# Changing a minibinder against an N-acetyltransferase domain

Our target was an N-acetyltransferase domain-containing protein from Pseudomonadota.

Target sequence: MEFKTQRLLPRLRTLADLDDSYVLDQQPGVLDHVQGHWQDPIAHRAFIHQRTVQDYGEGLGYWVISLASQPEQFLGWVLLIPVDAVGPDIEIGWRLLPQTWGQGIATEAAKALLNHAFENLRLERVIADIHPDNLRSKGVARKIGLMNTHQRLDGYERFAIDQARFFSI

Starting minibinder: VSEAFLDLFARSYKALQEYARTRDLEGYLREAERVVAEAADPEEAAFFADRLREYLERYERRRREDEEGR

The predicted pose of the binder on its target:
């Protein structure tokens, strides 16, 4: 399912996006608060590959973000998948090139994806597990309507929004 | 990276997904042993052994924490 926003044209991520996704992860600050096996390029690329080809079910997955005016220019991605690819909770997430930061792009893309989650997929709730020090991502989560649950999972703080709250805001 | 490596990588994730669904620890460990045994060399075998152990440990920690925080 495709969706777009005022400025952005999200599209499902494919294997053609692996190099851009890997390069994104090499940018300063991008992985600062994200756990993973990033030091091994082979393992890192295999992880991106696996997360790209995995079937998450209808309407779930990763979307590459570009400006509608420059649809070939990769800016990053957003995701809506089962937590850690296993669930049972459905997570929303975002990762963008540093040159896009401070322009509301992550908020714009994530808000559109959240609308898809509740209006098209009719999910009952969506979560984001965010490192306590990741202030930028916490800001995005709050701006799209997620509330801090104060639950800690594997060192992350869980933010969440349910269907009732989404439609009331 | 080889097609065989990517296959083992994908099977490692599938093993965790199946464990999350069934809670069959013996089944997970059996599939983990198969993945490690099919690795191309000892370094790759160690890589998958470490990953499969970490996947299980992290999943169980998050599940327990989630139950305790409800």
């Amino acid at each position: 399912m495709e969706f777009k926003t005022q400025r952005l044209l999200p599209r499902l991520r494919t294997l053609a996006d692996l190099d851009d996704s890997y390069v994104l992860d090499q940018q300063p600050g991008v992985l600062d608060h994200v756990q993973g096996h990033w030091q091994d390029p082979i393992a890192h690329r295999a992880f991106i590959h696996q997360r790209t080809v995995q079937d998450y079910g209808e309407g779930l997955g990763y979307w590459v973000i570009s400006l509608a005016s420059q649809p070939e220019q990769f800016l990053g991605w957003v995701l809506l998948i089962p937590v850690d690819a296993v669930g049972p909770d459905i997570e929303i997430g975002w990762r963008l090139l540093p040159q896009t930061w401070g322009q509301g792009i992550a908020t714009e893309a994530a808000k559109a994806l959240l609308n898809h989650a509740f209006e098209n997929l009719r999910l009952e709730r969506v979560i984001a597990d965010i490192h306590p020090d990741n202030l930028r991502s916490k800001g995005v989560a709050r701006k799209i309507g997620l509330m801090n649950t104060h639950q800690r999972l594997d060192g992350y703080e869980r933010f969440a929004i349910d269907q009732a709250r989404f439609f009331s805001i | 990276v080889s097609e065989a490596f990517l296959d083992l990588f994908a099977r490692s994730y599938k093993a965790l997904q199946e464990y999350a669904r069934t809670r069959d620890l013996e089944g997970y460990l059996r599939e983990a042993e198969r993945v490690v045994a099919e690795a191309a060399d000892p370094e790759e075998a160690a890589f998958f052994a470490d990953r499969l152990r970490e996947y299980l440990e992290r999943y169980e920690r998050r599940r327990r924490e989630d139950e305790e925080g409800r």

Nothing here was measured; every structure and every effect on binding was predicted.

## 1. Positions 9, 23, 51 and 66

Let's talk about a binder with glutamine in place of Phe9 and Arg51, glutamate in place of Arg23, and leucine in place of Asp66. On the target, Phe9 had touched Ala46, Phe47 and Gln50; Arg51, His37; Asp66, Gln151 and Leu153; and Arg23, nothing consistently.

The set was predicted to hurt binding. No reliable pose emerged, and we couldn't blame any single change.

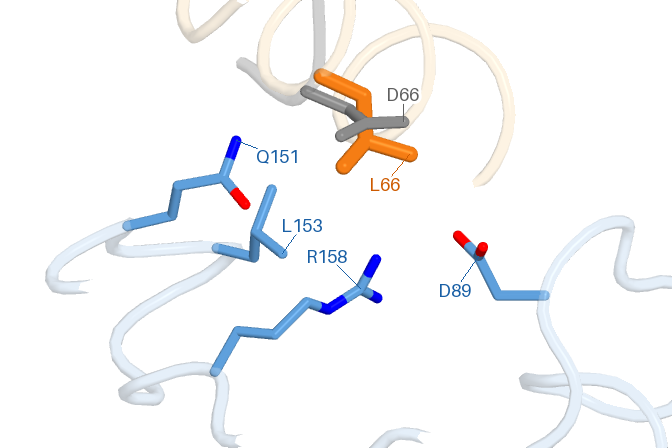
Leucine (orange) in place of Asp66 (gray), with target Asp89, Gln151, Leu153 and Arg158 (blue). The close-ups each come from a single predicted structure, whose polar contacts are dashed; the text goes by what most predictions agree on, which may be fewer bonds.

## 2. Position 65

Next came methionine in place of Glu65, which had hydrogen-bonded from helix 3 to the backbone of target Asp154. Binding-wise, this mutant was predicted to be unchanged. Methionine lay against target Gln151 and Leu153 while binder Asp66 lost contacts with both, perhaps an even trade. The starting design remained the current lead.

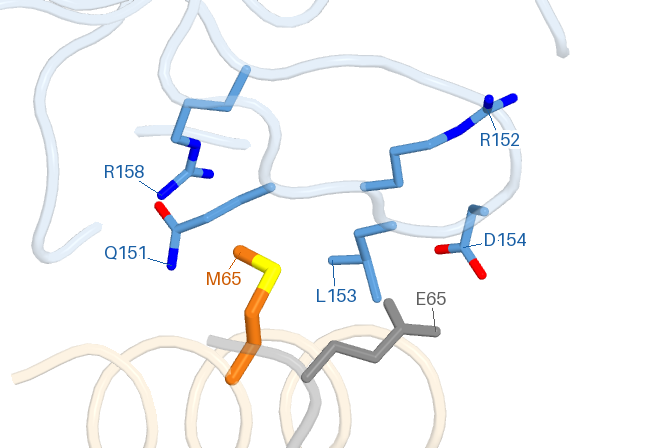
Methionine in place of Glu65, with target Gln151, Leu153 and Asp154.

## 3. Position 66

This mutant had tyrosine in place of Asp66, which had hydrogen-bonded to target Gln151 and touched Leu153, near the like-charged Asp89. As far as predicted binding went, the change was detrimental. Tyrosine only grazed target Gln151, Leu153 and Arg158, apparently too little in this setting to repay the lost hydrogen bonds.

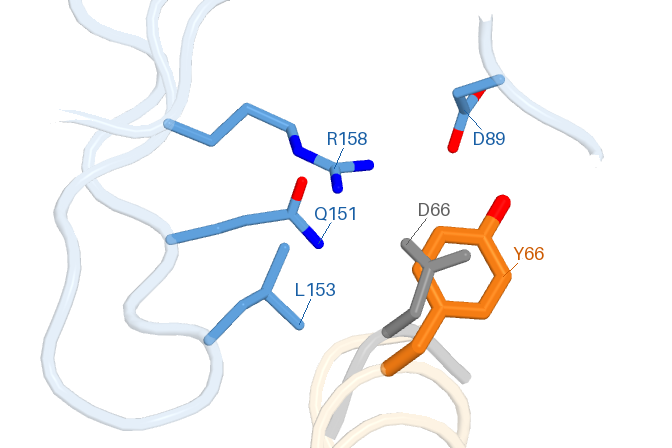
Tyrosine in place of Asp66, with target Asp89, Gln151, Leu153 and Arg158.

## 4. Position 58

Here we had proline in place of Arg58, a helix 3 residue resting on target Asp154. Against the current lead, it was predicted to lose on binding. The binder couldn't be placed with confidence, possibly because proline, lacking a backbone amide hydrogen, disturbed the helix.

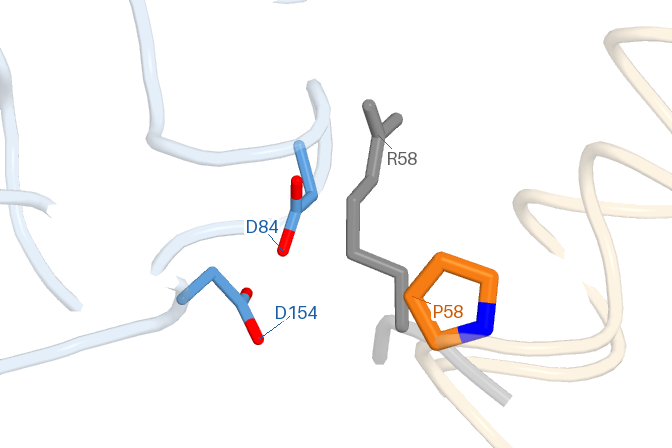
Proline in place of Arg58, with target Asp84 and Asp154.

## 5. Position 61

One turn along came asparagine in place of Arg61, a salt-bridge partner of target Asp154. For this mutant, we'd expect weaker binding than the current lead's. Asparagine made no lasting contact, and presumably lacked both the reach and the charge to hold that aspartate.

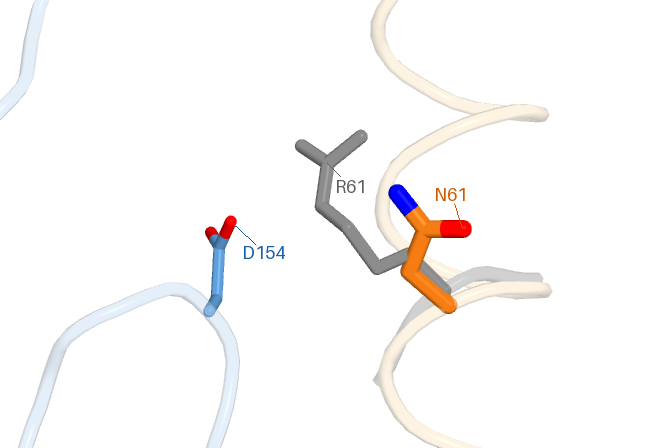
Asparagine in place of Arg61, with target Asp154.

## 6. Position 9

Let's turn to tyrosine in place of Phe9, whose ring on helix 1 had packed against target Ala46, Phe47 and Gln50. Predicted binding hardly moved, and the change wasn't kept. Tyrosine held the same partners, suggesting room for its hydroxyl, although binder Phe5 lost touch with target Ile42.

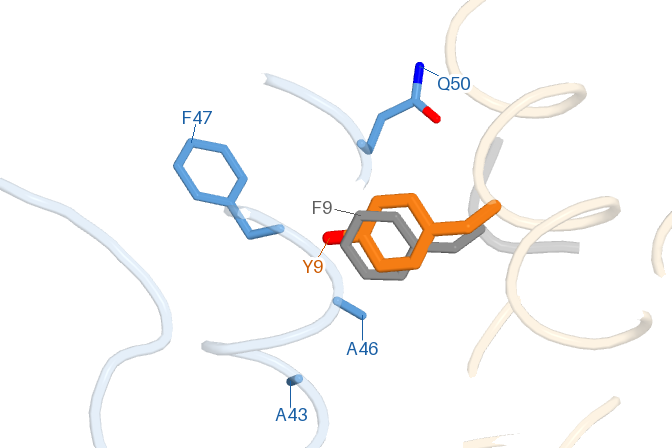
Tyrosine in place of Phe9, with target Ala46, Phe47 and Gln50.

## 7. Position 9

What about proline in place of Phe9, at that same patch? Binding-wise, the mutant was predicted to be severely impaired. No dependable pose was found. Proline probably cost twice over, removing the aromatic ring and straining helix 1.

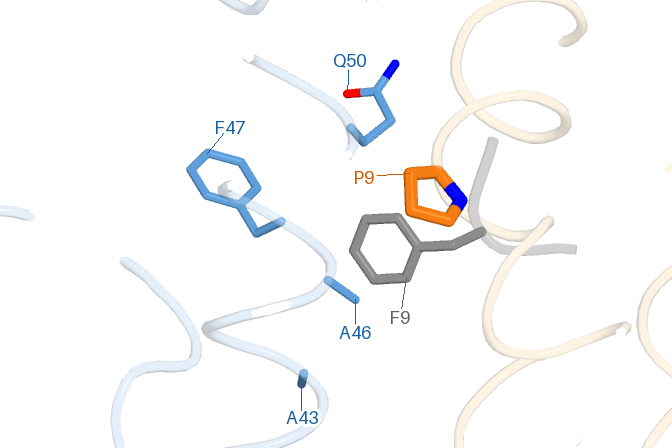
Proline in place of Phe9, overlaid on the earlier design's pose, with target Ala46, Phe47 and Gln50.

## 8. Position 51

Then came methionine in place of Arg51, which had leaned from helix 3 onto target His37. For modelled binding, this was detrimental. The pose was uncertain, so we could only suspect that the histidine's neighbor needed a polar tip as well as length.

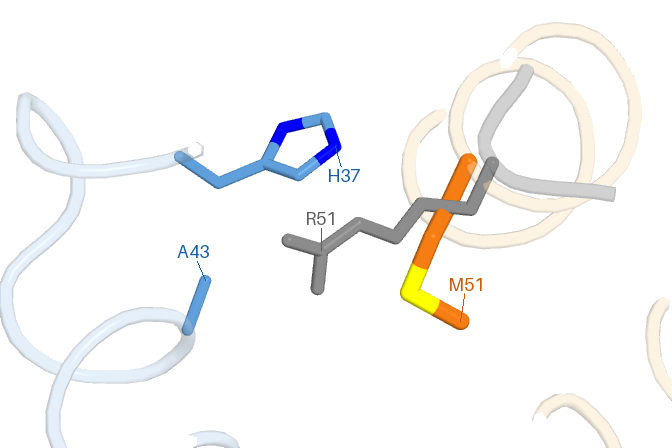
Methionine in place of binder Arg51, with target His37 and Ala43.

## 9. Position 10

This mutant carried isoleucine in place of Ala10, which had only brushed target Gln50 from helix 1. Against the current lead, it won on predicted binding by a wide margin and took over. Isoleucine packed against that glutamine, its branched side chain plausibly filling space that alanine had left empty.

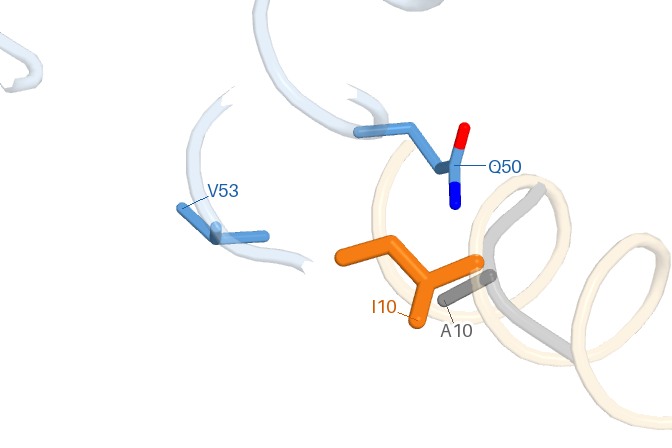
Isoleucine in place of Ala10, with target Gln50 and Val53.

## 10. Position 9

With Ile10 in the binder, we again had tyrosine in place of Phe9, the ring against target Ala46, Phe47 and Gln50. For this mutant, we'd expect far stronger binding than the current lead's, and it was carried forward.

The ring kept its partners, while binder Tyr13 gained a hydrogen bond to target Asp84. Those contacts didn't readily explain so large a gain. But notice that the same change had been neutral beside Ala10: its value apparently depended on its neighbor.

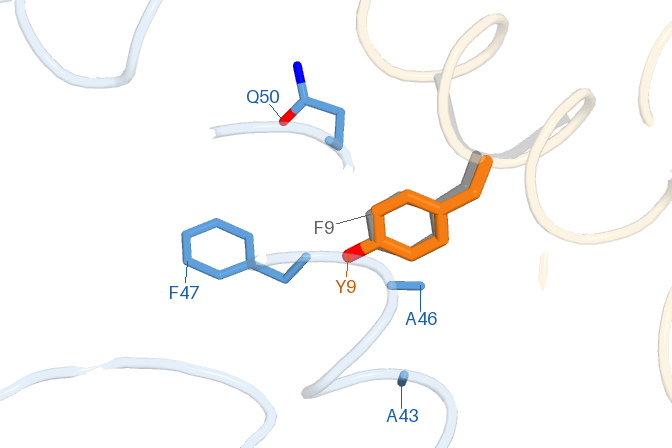
Tyrosine in place of Phe9, with target Ala43, Ala46, Phe47 and Gln50.

## 11. Position 62

Let's consider tyrosine in place of Arg62, which had formed a salt bridge with target Asp129 and touched Asp154, close to the positive Arg158. It was predicted to hurt binding badly. Tyrosine touched target Leu153 and hydrogen-bonded to Arg158, but these seemed poor substitutes for a positive charge among aspartates.

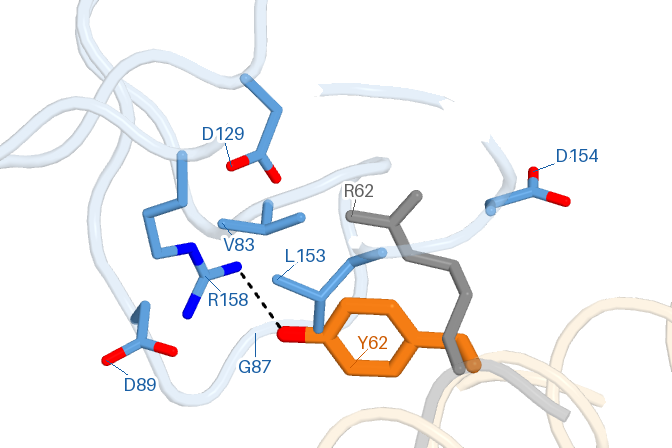
Tyrosine in place of Arg62, with target Asp129, Leu153, Asp154 and Arg158.

## 12. Position 58

Next was glutamate in place of Arg58, by now salt-bridged to target Asp84. Binding-wise, the modelled mutant was greatly impaired. It had no convincing pose; the reversed charge probably turned attraction into repulsion.

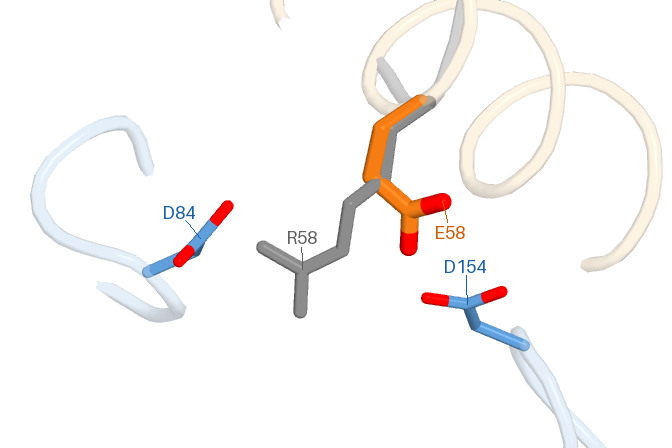
Glutamate in place of Arg58, overlaid on the earlier design's pose, with target Asp84 and Asp154.

## 13. Positions 13, 51, 59 and 65

This binder had histidine in place of Tyr13, serine in place of Arg51, glutamate in place of Tyr59 and glutamine in place of Glu65. Tyr13 had touched target Gln50 and Ala85 and hydrogen-bonded to Asp84. The others had engaged target His37, Val86 and the Asp154 backbone, respectively.

As far as computed binding went, the combination was highly detrimental. It gave no trustworthy pose, and the four effects couldn't be separated.

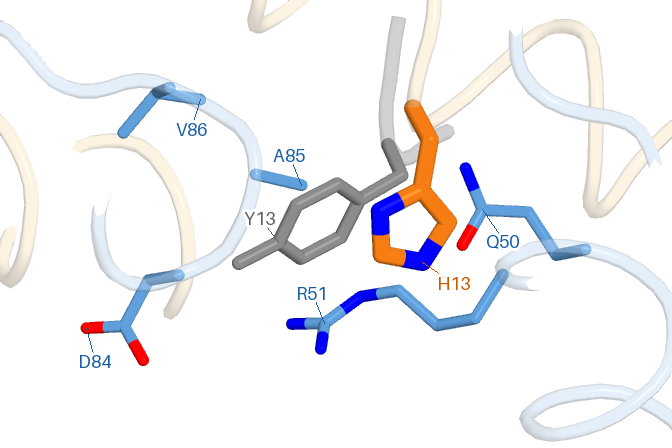
Histidine in place of Tyr13, with target Gln50, Asp84 and Ala85.

## 14. Position 13

Now take methionine in place of Tyr13, that same partner of target Gln50, Asp84 and Ala85. Against the current lead, it roughly tied on predicted binding and wasn't kept. Methionine retained only the Gln50 contact, but binder Arg58 gained a hydrogen bond to target Gln35, and binder Arg62 engaged target Asp84 and the Leu153 backbone, perhaps compensating.

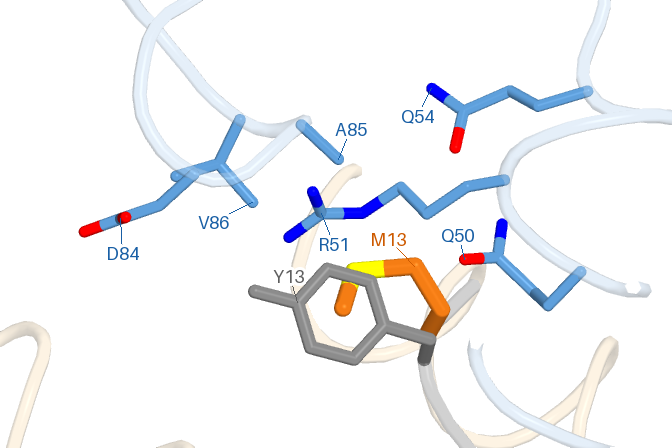
Methionine in place of Tyr13, with target Gln50, Asp84 and Ala85.

## 15. Position 54

On helix 3 came asparagine in place of Glu54, which had touched and hydrogen-bonded to target His37. Here we'd expect much weaker binding than the current lead's. Asparagine held no stable contact, and binder Arg51 stopped packing against the histidine. Hydrogen bonds from binder Tyr13 and Gln17 to target Asp84 and Gln54 also went, although binder Arg62 gained a salt bridge to Asp84. Glutamate's reach and charge may have steadied the wider interface.

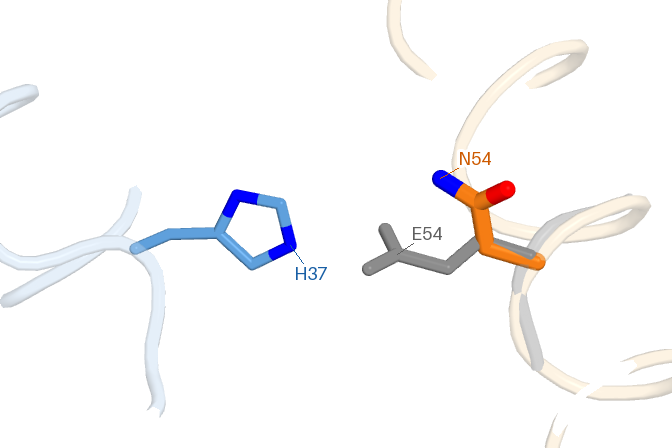
Asparagine in place of Glu54, with target His37.

## 16. Positions 13, 65, 66 and 70

Let's talk about methionine in place of both Tyr13 and Glu65, tyrosine in place of Asp66, and glutamine in place of Arg70. On the target, Tyr13 had met Gln50, Asp84 and Ala85; Glu65, the Asp154 backbone; Asp66, Gln151 and Leu153; and the terminal Arg70, nothing steadily.

The set was predicted to help binding, and this mutant became the current lead. Met13 touched target Gln50, Met65 lay along target Gln151, Leu153 and Arg158, Tyr66 reached target Pro88 and Asp89, and Gln70 stayed free. Binder Phe5 and Arg61 gained packing, while Gln17 and Arg62 gave up some contacts.

Remember that, singly, the methionines had tied and Tyr66 had lost. The changes may have cooperated to broaden the packing, but none could take the credit alone.

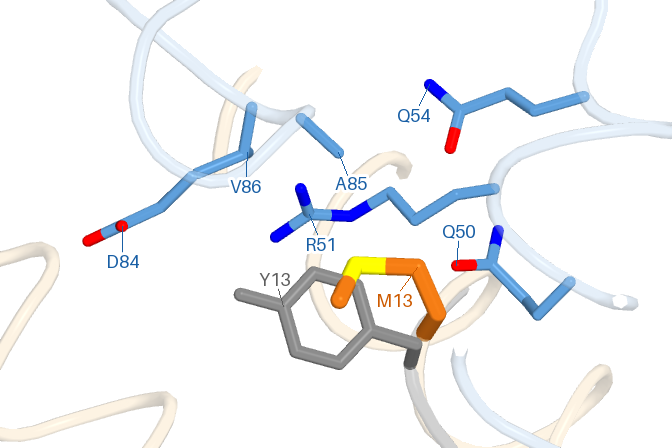
Methionine in place of Tyr13, with target Gln50, Asp84, Ala85 and Val86.

## 17. Positions 5, 51, 58 and 66

This binder had asparagine in place of Phe5, alanine in place of Arg51, tyrosine in place of Arg58 and glutamine in place of Tyr66. On the target, Phe5 had covered Ile42, Ala43 and Ala46; Arg51 had held His37; Arg58 had bridged Asp84 and Asp154; and Tyr66 had touched Pro88 and Asp89.

Binding-wise, it was predicted to be heavily impaired, with no reliable pose. Losing packing and salt bridges together was a plausible cause.

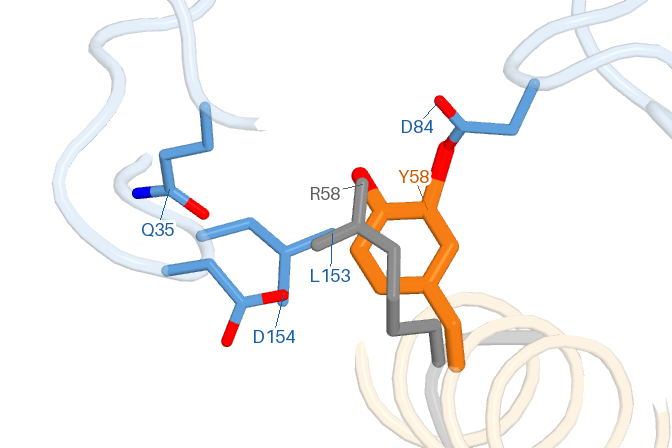
Tyrosine in place of Arg58, with target Gln35, Asp84, Leu153 and Asp154.

## 18. Position 1

At the binder's tip came serine in place of Val1, which had rested on target Ile42. As far as predicted binding went, this was about neutral, and the current lead stayed. Serine made no persistent contact, suggesting that valine's had contributed little.

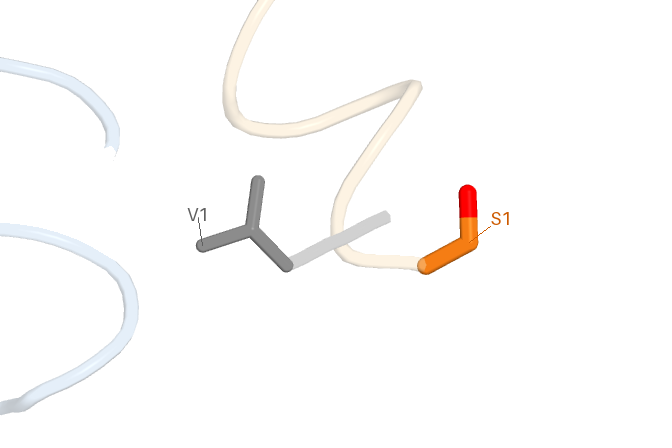
Serine in place of Val1, with the old binder overlaid on the new pose and no target residue near enough to draw.

## What the predictions favored

The best design was mutant 16, predicted to bind far better than the start. It carried Tyr9, Ile10, Met13, Met65, Tyr66 and Gln70.

Final sequence: VSEAFLDLYIRSMKALQEYARTRDLEGYLREAERVVAEAADPEEAAFFADRLREYLERYERRRRMYEEGQ

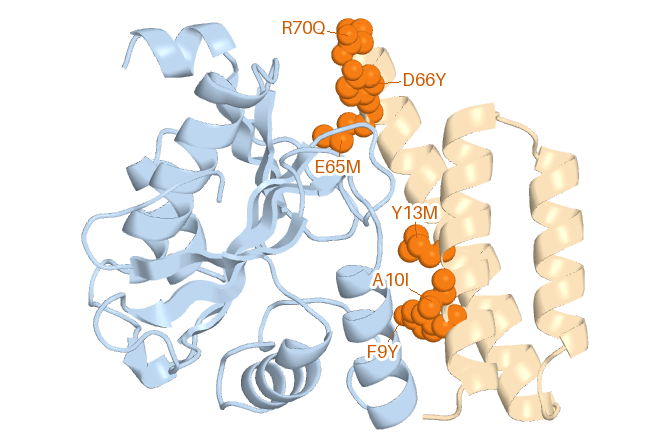
The final complex, with the target pale blue, the binder pale orange and side chains that differ from the start as orange spheres.

So what did this target want? On binder helix 1, the predictions favored bulky side chains against the target helix bearing Ala46, Phe47 and Gln50: isoleucine at 10 and, beside it, tyrosine at 9. Position 13 accepted tyrosine or methionine.

On helix 3, they favored long, charged side chains: Arg51 and Glu54 at target His37, and arginines at 58, 61 and 62 facing the acidic patch around target Asp84 and Asp154. Packing from binder Met65 and Tyr66 was favored only as part of a combined change.

The predictions argued against proline in either helix, against methionine at 51 or asparagine at 54, and against removing or reversing the positive charges facing the target's aspartates.